# Fitting a nanobody to the protein O13800

A protein surface that mixes oily side chains with charged and polar groups poses a chemical problem: a binder must cover the first while replacing the water it strips from the others. Here a nanobody faces such a site, built from helices, strands and loops, on the protein with UniProt accession O13800. All structures and changes in binding come from computation, not experiment.

Target sequence: MNQVTQFSGNSANLMLYWILKSYYSRFDRIMWIDTLGTFNPAALPLPCLEKTMLVRSFDAQGLKDAVDELESNLKSSEDQAYALCIDSFSNPIGLLMAQGNISFAHAFMMTLGRKCRILTRKFRLAVYLSTSLVYIKQLHLSKPALGNSWPFCLDHSYILEDQQHNKCLVHCNQSRKDLLGCSQLFLLLKGSFTHEYLTIDFYNGTPVSVSSKLHVSPSLYHSSTLNSPS

Starting nanobody: DVQLVESGGGLVQPGGSLRLSCAASGRTFSSYAVGWFRQAPGKEREFIGAISGSGGSTYYAVSEKGRFTISRDNSKNTLYLQMNSLRPEDTAVYYCAADRYTAVFWSEYDYWGQGTLVTVSS

This is the structural model for those sequences.
């Protein structure tokens, strides 16, 4: 609650569904901004859907208009708890950059990200974003899209790395509480978020517990990694 | 000011499809967020979905599970509601509404049409 949390990777949207399945009873209203046209209502319980407003927005202006609309609703209902989910934030920004004015697109992105963060401080609002990964040849690693200034708009950033057998590693990329040496690893089973391996309180933006049953090193520099016993 | 006139309502069998139209007159259609509501007998008016005036973003009440699609044709100042897989519980008066500025999906709309009746019955 009261924080901006980013999930990056191919499975990032599964985290958004998992968060809503886990926490929808703690929110009075949910806005889901679908920039890809891929929203799956079957992934959520009916009580969650009944408090969810789906916004289909395929460009950067539509994304901004939806956030402006949320602000108006927050001002009229200050006692209500809201969740904002954006799947994907990086897609409409990438399209805006492709139009050729990179400086304008960057300024637009930063203005919108700062607004989201200000709203989480001013109102009972939690914001959850999905973004893509980009590969950095010089470092032989993948990192979240949107460049070096974007993390200043975030309270938490997690990288999802797909594994075999519908598993997903969750790397803490950035957290307000412990940014230096952040290497906490969390395992999520794709299509099934079992409680046995991982409990994370993303409602408040802090881990509640970390399972020690699995040992997997993060891939920070290239595709090859140290052998890890399972 | 804007005037809104719905059309395309009628009797349809369960499982059928129907397309409603909303023609707008007055100010430029693109200046309004426009949307669809419905009201069944003895029930409160229910939001179906809307389109913003500025960006073409579409908003939906998710309880419809993707059976309904909203679109607009700015050259004709017309809003559409495509309804598929119709059920008897979809029987209602369907209203077109416009918000003066941007879509306000939790608040009142300023302008309303007269409604068009849709009956789903075998």
């Amino acid at each position: 609650m009261n924080q901006v949390t980013q999930f990056s990777g191919n499975s990032a949207n599964l985290m958004l569904y998992w968060i809503l399945k886990s926490y929808y009873s703690r929110f009075d209203r949910i806005m889901w901004i679908d920039t890809l046209g891929t929203f799956n209502p079957a992934a959520l319980p009916l009580p969650c859907l009944e408090k969810t407003m789906l916004v289909r927005s395929f460009d950067a202006q539509g994304l901004k208009d939806a956030v402006d609309e949320l602000e108006s609703n927050l001002k009229s209902s200050e006692d209500q708890a809201y969740a904002l989910c954006i799947d994907s934030f990086s897609n409409p920004i990438g399209l805006l950059m492709a139009q050729g004015n990179i400086s304008f697109a960057h300024a637009f992105m930063m203005t919108l990200g700062r607004k989201c963060r200000i709203l989480t401080r001013k109102f009972r609002l939690a914001v959850y974003l999905s973004t893509s990964l980009v590969y950095i040849k010089q470092l032989h690693l993948s990192k979240p899209a949107l460049g070096n200034s974007w993390p200043f708009c975030l309270d938490h950033s997690y990288i999802l790395e797909d594994q075999q057998h519908n598993k997903c590693l969750v790397h803490c990329n950035q957290s307000r509480k412990d940014l230096l040496g952040c290497s906490q690893l969390f395992l999520l089973l794709k299509g099934s978020f079992t409680h046995e391996y991982l409990t994370i309180d993303f409602y408040n933006g802090t881990p509640v517990s970390v399972s020690s049953k699995l040992h997997v090193s993060p891939s920070l520099y290239h595709s090859s990694t140290l052998n890890s016993p399972s | 000011d804007v005037q809104l006139v719905e059309s395309g309502g009628g009797l349809v069998q369960p499982g059928g499809s129907l397309r409603l139209s909303c023609a707008a007159s007055g100010r430029t259609f693109s200046s309004y967020a426009v949307g669809w509501f419905r009201q069944a007998p003895g029930k409160e008016r229910e939001f179906i979905g809307a389109i913003s005036g500025s960006g073409g973003s579409t908003y939906y009440a998710v309880s419809e599970k993707g059976r309904f699609t909203i679109s607009r044709d700015n050259s004709k100042n017309t809003l559409y509601l495509q309804m598929n897989s119709l059920r008897p519980e979809d029987t209602a008066v369907y209203y077109c509404a416009a918000d003066r500025y941007t879509a306000v999906f939790w608040s009142e709309y300023d302008y309303w049409g007269q409604g068009t009746l849709v009956t789903v019955s075998s």

Residues are numbered sequentially along each chain, not by an antibody scheme. Each mutant is compared with the parent, the best design so far. The first parent is the starting nanobody, which cannot be placed reliably on the target.

## V104L+W106Y

Problem: In the binder's CDR3 loop, what follows from lengthening Val104 to leucine and exchanging Trp106 for tyrosine?

Solution: Predicted binding stays just as poor. Neither design has a dependable pose from which to read contacts, and the parent stays.

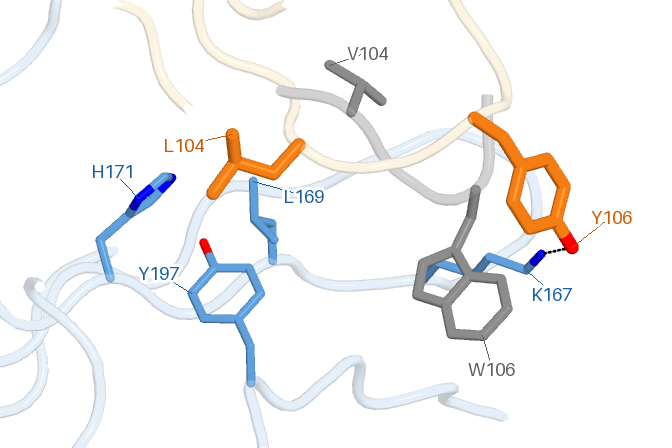
V104L+W106Y near target Lys167, Leu169, His171 and Tyr197, with the old binder laid onto the new pose, old side chains gray, new ones orange and target residues blue. The close-ups each come from a single predicted structure, whose polar contacts are dashed; some don't hold up in repeat predictions, and the text doesn't count them.

## W106T

Problem: What if the binder's bulky Trp106 becomes a small, polar threonine?

Solution: The substitution is computed to be neutral. The binding mode remains uncertain, and threonine is not kept.

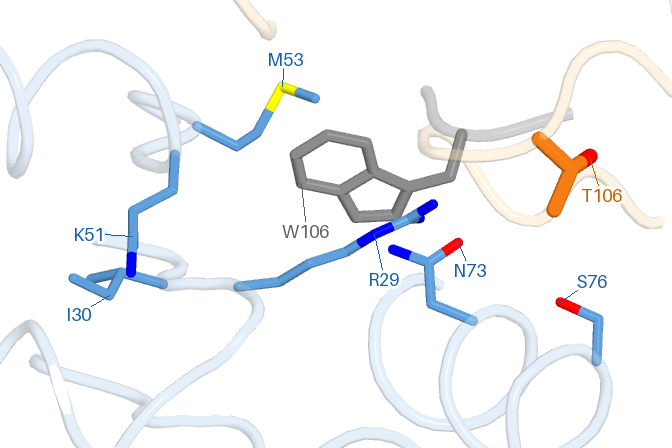
W106T with target Arg29, Met53 and Asn73.

## T102G

Problem: How does removing the side chain of Thr102 in CDR3 affect the complex?

Solution: T102G is predicted to stabilize it, and this mutant becomes the parent. A credible pose emerges, in which Gly102 only grazes target Glu69. Glycine may relieve crowding or allow a backbone shape that threonine resists.

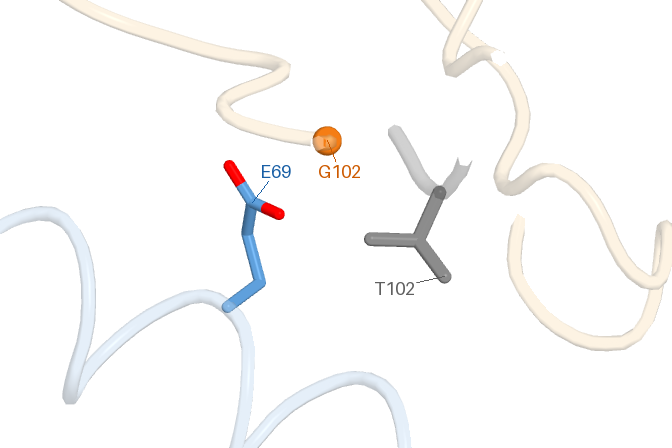
T102G with target Glu69.

## V104L+F105W

Problem: What happens when two CDR3 neighbors grow, Val104 to leucine and Phe105 to tryptophan?

Solution: Computed binding hardly changes, so the parent stays. Position 104 keeps its packing and backbone hydrogen bond with target Glu69. The ring at 105 retains target Met53 but trades Met31, Glu69 and Asn73 for Arg29, Ile30, Lys51 and Thr52. Binder Lys65 gains contact with target Phe39 and Pro41, while binder Trp106 loses target Met53. Gains and losses plausibly cancel.

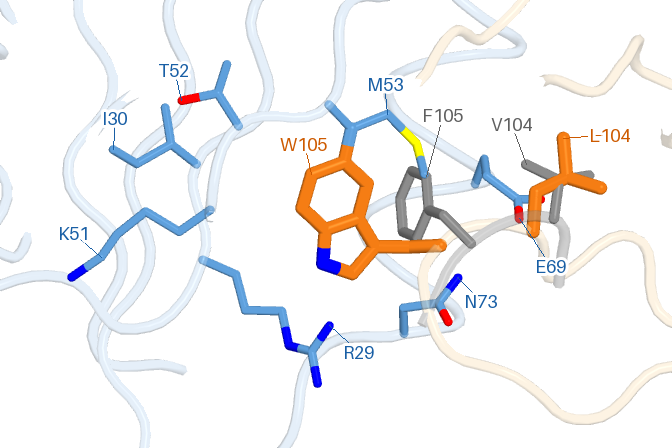
V104L+F105W with target Arg29, Ile30, Met53 and Glu69.

## S57H

Problem: In CDR2, what does histidine do in place of Ser57?

Solution: It is predicted to destabilize the complex severely and is dropped. Binder Ser57 hydrogen-bonds to the target's own Ser57 and to the backbone of target Gly62, whereas the mutant has no reliable placement. An imidazole ring may be too large for the space the hydroxyl occupies.

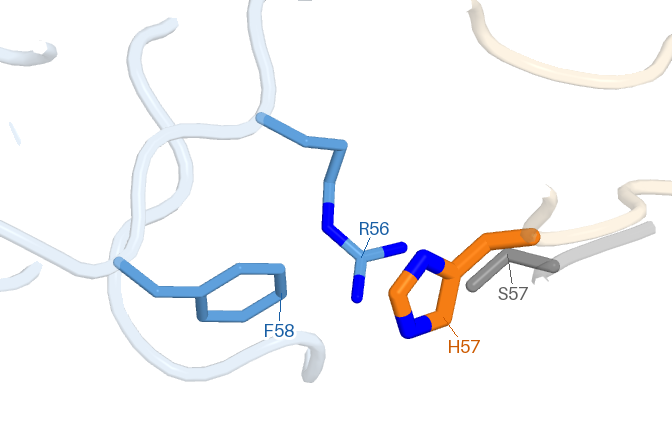
S57H near target Arg56 and Phe58, with the old binder laid onto the new pose.

## G56N+G102S+W106Y

Problem: Suppose CDR2 Gly56 becomes asparagine, while CDR3 Gly102 becomes serine and Trp106 tyrosine. What results?

Solution: The combination is computed to be unfavorable and is discarded. In the parent, both glycines lightly brush the target, and Trp106 rests against target Arg29, Met53, Asn73 and Tyr82. The mutant's pose is uncertain. Lost flexibility or lost packing could be responsible, but no single substitution can be blamed.

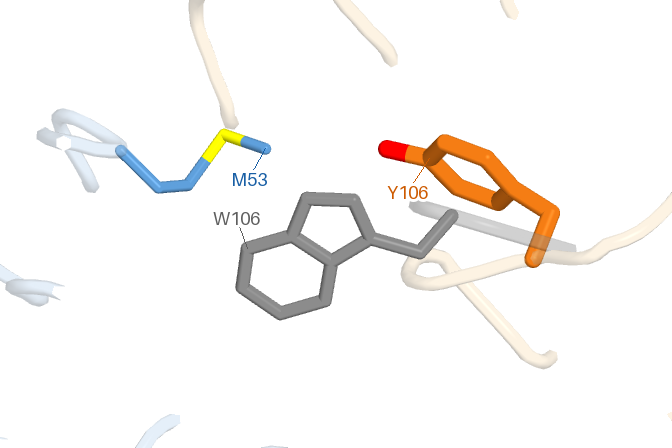
W106Y near target Met53, with the old binder laid onto the new pose.

## V104L

Problem: What does leucine at binder position 104 do on its own?

Solution: V104L is computed to be strongly unfavorable, so valine stays. Val104 lies against target Glu69 and bonds to it through the backbone, but with leucine no trustworthy pose remains. The contacts do not explain this. Since leucine is tolerated alongside F105W, its effect seems to depend on the surrounding loop.

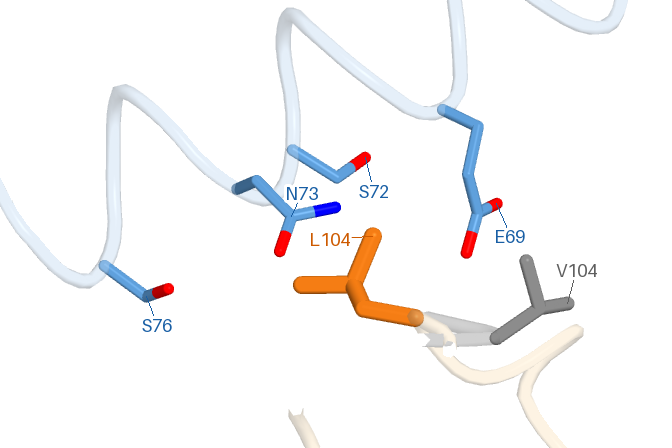
V104L with target Glu69, Ser72, Asn73 and Ser76.

## S57T+T58E

Problem: How does CDR2 respond to an extra methyl group at 57 and a negative charge at 58?

Solution: The pair is predicted to destabilize the complex greatly and is not retained. In the parent, binder Ser57 bonds to target Ser57 and Gly62, and Thr58 pairs its backbone with that of target Arg56. The mutant cannot be placed with confidence, perhaps because these closely spaced bonds are disturbed.

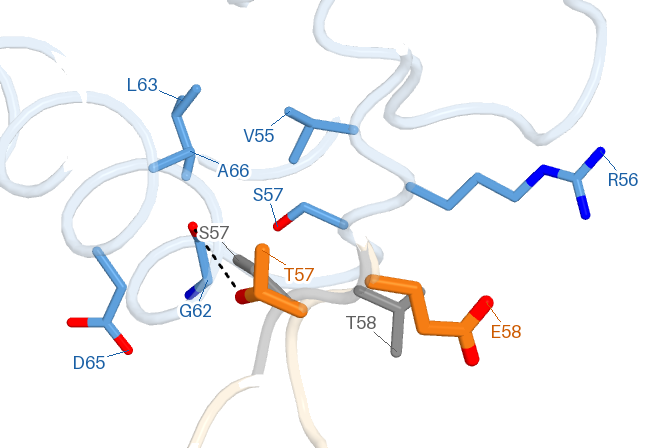
S57T+T58E with target Arg56, Ser57, Gly62 and Asp65.

## D99T+Y101S+V104L

Problem: What if Leu104 arrives in CDR3 together with threonine for Asp99 and serine for Tyr101?

Solution: This mutant is computed to be favorable and becomes the parent. Positions 99 and 101 make no lasting target contact before or after, and Leu104 meets target Glu69 as valine does. These contacts leave the gain unexplained, though removing a charge and a ring may let the loop settle differently.

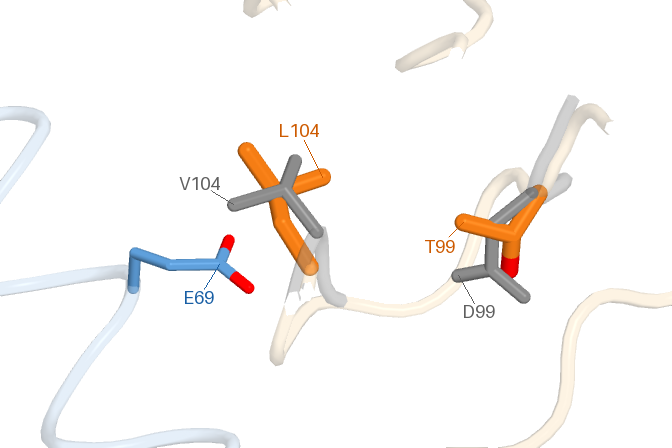
D99T and V104L with target Glu69.

## F105W+W106Y+S107E+E108D

Problem: What comes of rewriting four consecutive CDR3 residues, from Phe-Trp-Ser-Glu to Trp-Tyr-Glu-Asp?

Solution: Together they are predicted to stabilize the complex, and all four carry forward. Binder Phe105 packs against target Met53 and makes a backbone hydrogen bond to Asn73, whereas Trp105 spreads across target Arg29, Met31, Met53, Leu70, Asn73 and Tyr82. It takes over the patch held by binder Trp106, and Tyr106 leans on target Lys75. Binder Leu104 gains packing and a backbone bond with target Asn73, while positions 107 and 108 still make no steady contact.

A broad indole ring plausibly suits this methionine-rich patch, but the gain belongs to the whole set. The earlier mutant containing F105W makes little predicted difference.

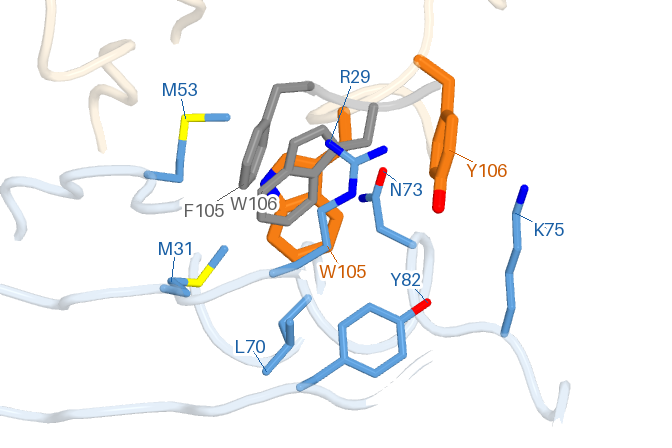
F105W and W106Y with target Arg29, Met31, Met53, Leu70, Asn73, Lys75 and Tyr82.

## S54R

Problem: What is the effect of a long, positively charged arginine replacing CDR2 Ser54?

Solution: Predicted stability is about the same, and serine stays. Its hydrogen bond to target Asp65 gives way to simple packing, with no salt bridge. CDR3 contacts also shift, with both gains and losses. Bringing opposite charges together does not guarantee a benefit.

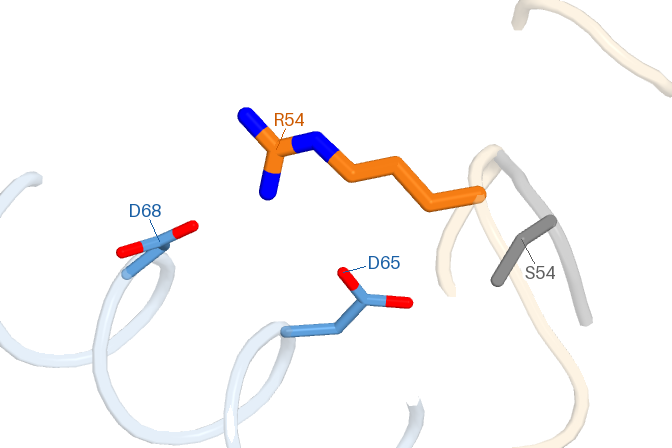
S54R with target Asp65 and Asp68.

## S57T+V62L

Problem: How does threonine at CDR2 position 57 fare when framework Val62 becomes leucine?

Solution: The pair is computed to be roughly neutral, leaving the parent in place. Thr57 touches target Ser57 but lacks both of serine's hydrogen bonds. Leu62 keeps valine's contacts with target Phe39, Leu49, Thr52 and Leu54 and adds a backbone-to-backbone bond with Thr52, which may offset the loss.

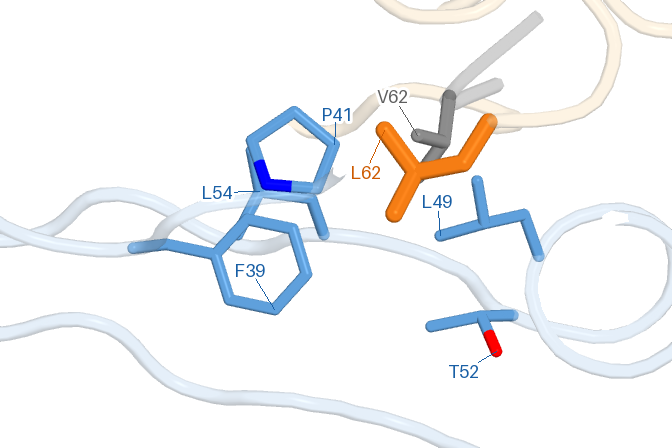
V62L with target Phe39, Pro41, Leu49, Thr52 and Leu54.

## G56N+T58G

Problem: What if CDR2 gains an asparagine side chain at 56 and loses its threonine side chain at 58?

Solution: Little changes in modelled binding, and neither substitution is kept. Asn56 skims a wider area than glycine, adding target Asp59 and Gln61, but holds nothing firmly. Gly58 preserves the backbone bond with target Arg56, an interaction that needs no side chain.

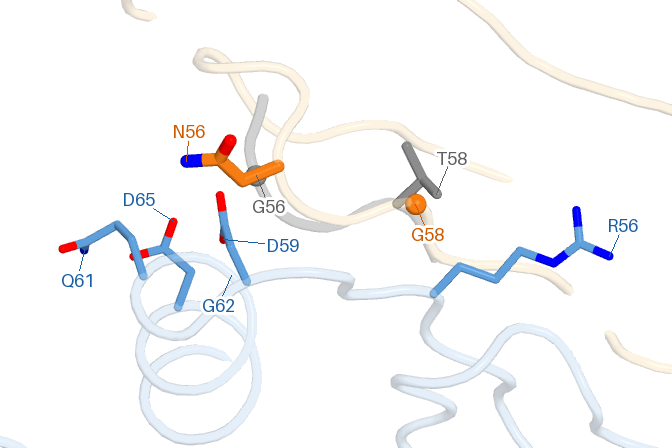
G56N+T58G with target Arg56, Asp59, Gln61, Gly62 and Asp65.

## T58E

Problem: What does glutamate do as the sole substitution at binder Thr58?

Solution: It is predicted to leave stability essentially unchanged, so the parent stays. Glu58 keeps the backbone bond to target Arg56 and adds a salt bridge with it. The cost of dehydrating the charges, or the accompanying loss of some CDR3 contacts with target Asn73, may cancel the benefit.

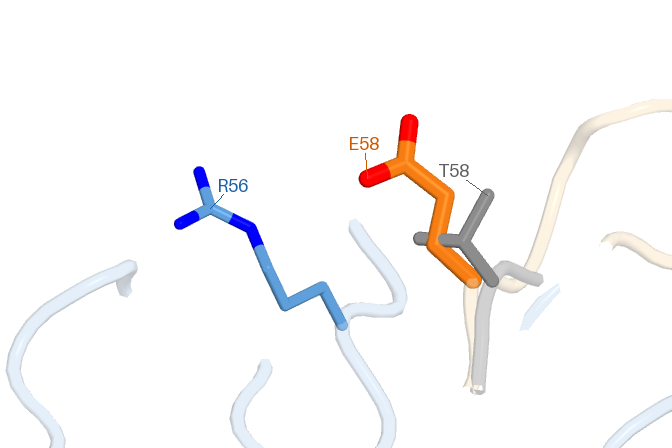
T58E with target Arg56.

## The resulting design

The best design carries D99T+Y101S+T102G+V104L+F105W+W106Y+S107E+E108D, all in CDR3. Its predicted binding is far better than that of the starting nanobody, and its interface is modelled with moderate confidence.

Final sequence: DVQLVESGGGLVQPGGSLRLSCAASGRTFSSYAVGWFRQAPGKEREFIGAISGSGGSTYYAVSEKGRFTISRDNSKNTLYLQMNSLRPEDTAVYYCAATRSGALWYEDYDYWGQGTLVTVSS

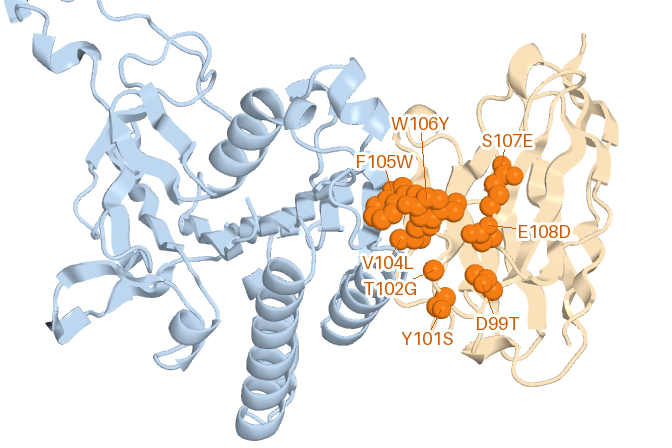
The whole final complex, with the target pale blue, the binder pale orange and side chains that differ from the start as orange spheres.

## What this target wants from a binder

The predictions favor a large aromatic side chain on the target patch around Met31, Met53 and Tyr82, supplied by binder Trp105, with Tyr106 against target Lys75. The backbones of binder Ala103 and Leu104 bond to target Asn73. Glycine is preferred to threonine at binder position 102, while leucine at 104 appears acceptable only with other CDR3 substitutions.

In CDR2, small hydroxyl side chains serve well in the models: Ser54 bonds to target Asp65, and Ser57 to target Ser57 and Gly62. Binder Thr58 and Tyr60 pair their backbones with the target strand at Arg56 and Leu54. Aromatic and aliphatic packing completes the interface, with binder Phe47 and Tyr59 on target Met53 and binder Val62 among target Phe39, Leu49 and Leu54.

The predictions argue against histidine at binder position 57 and advise caution with S57T+T58E, although each of that pair is tolerated in a separate mutant of a later parent. Added charge at binder position 54 or 58 brings no clear predicted gain, even when a salt bridge forms.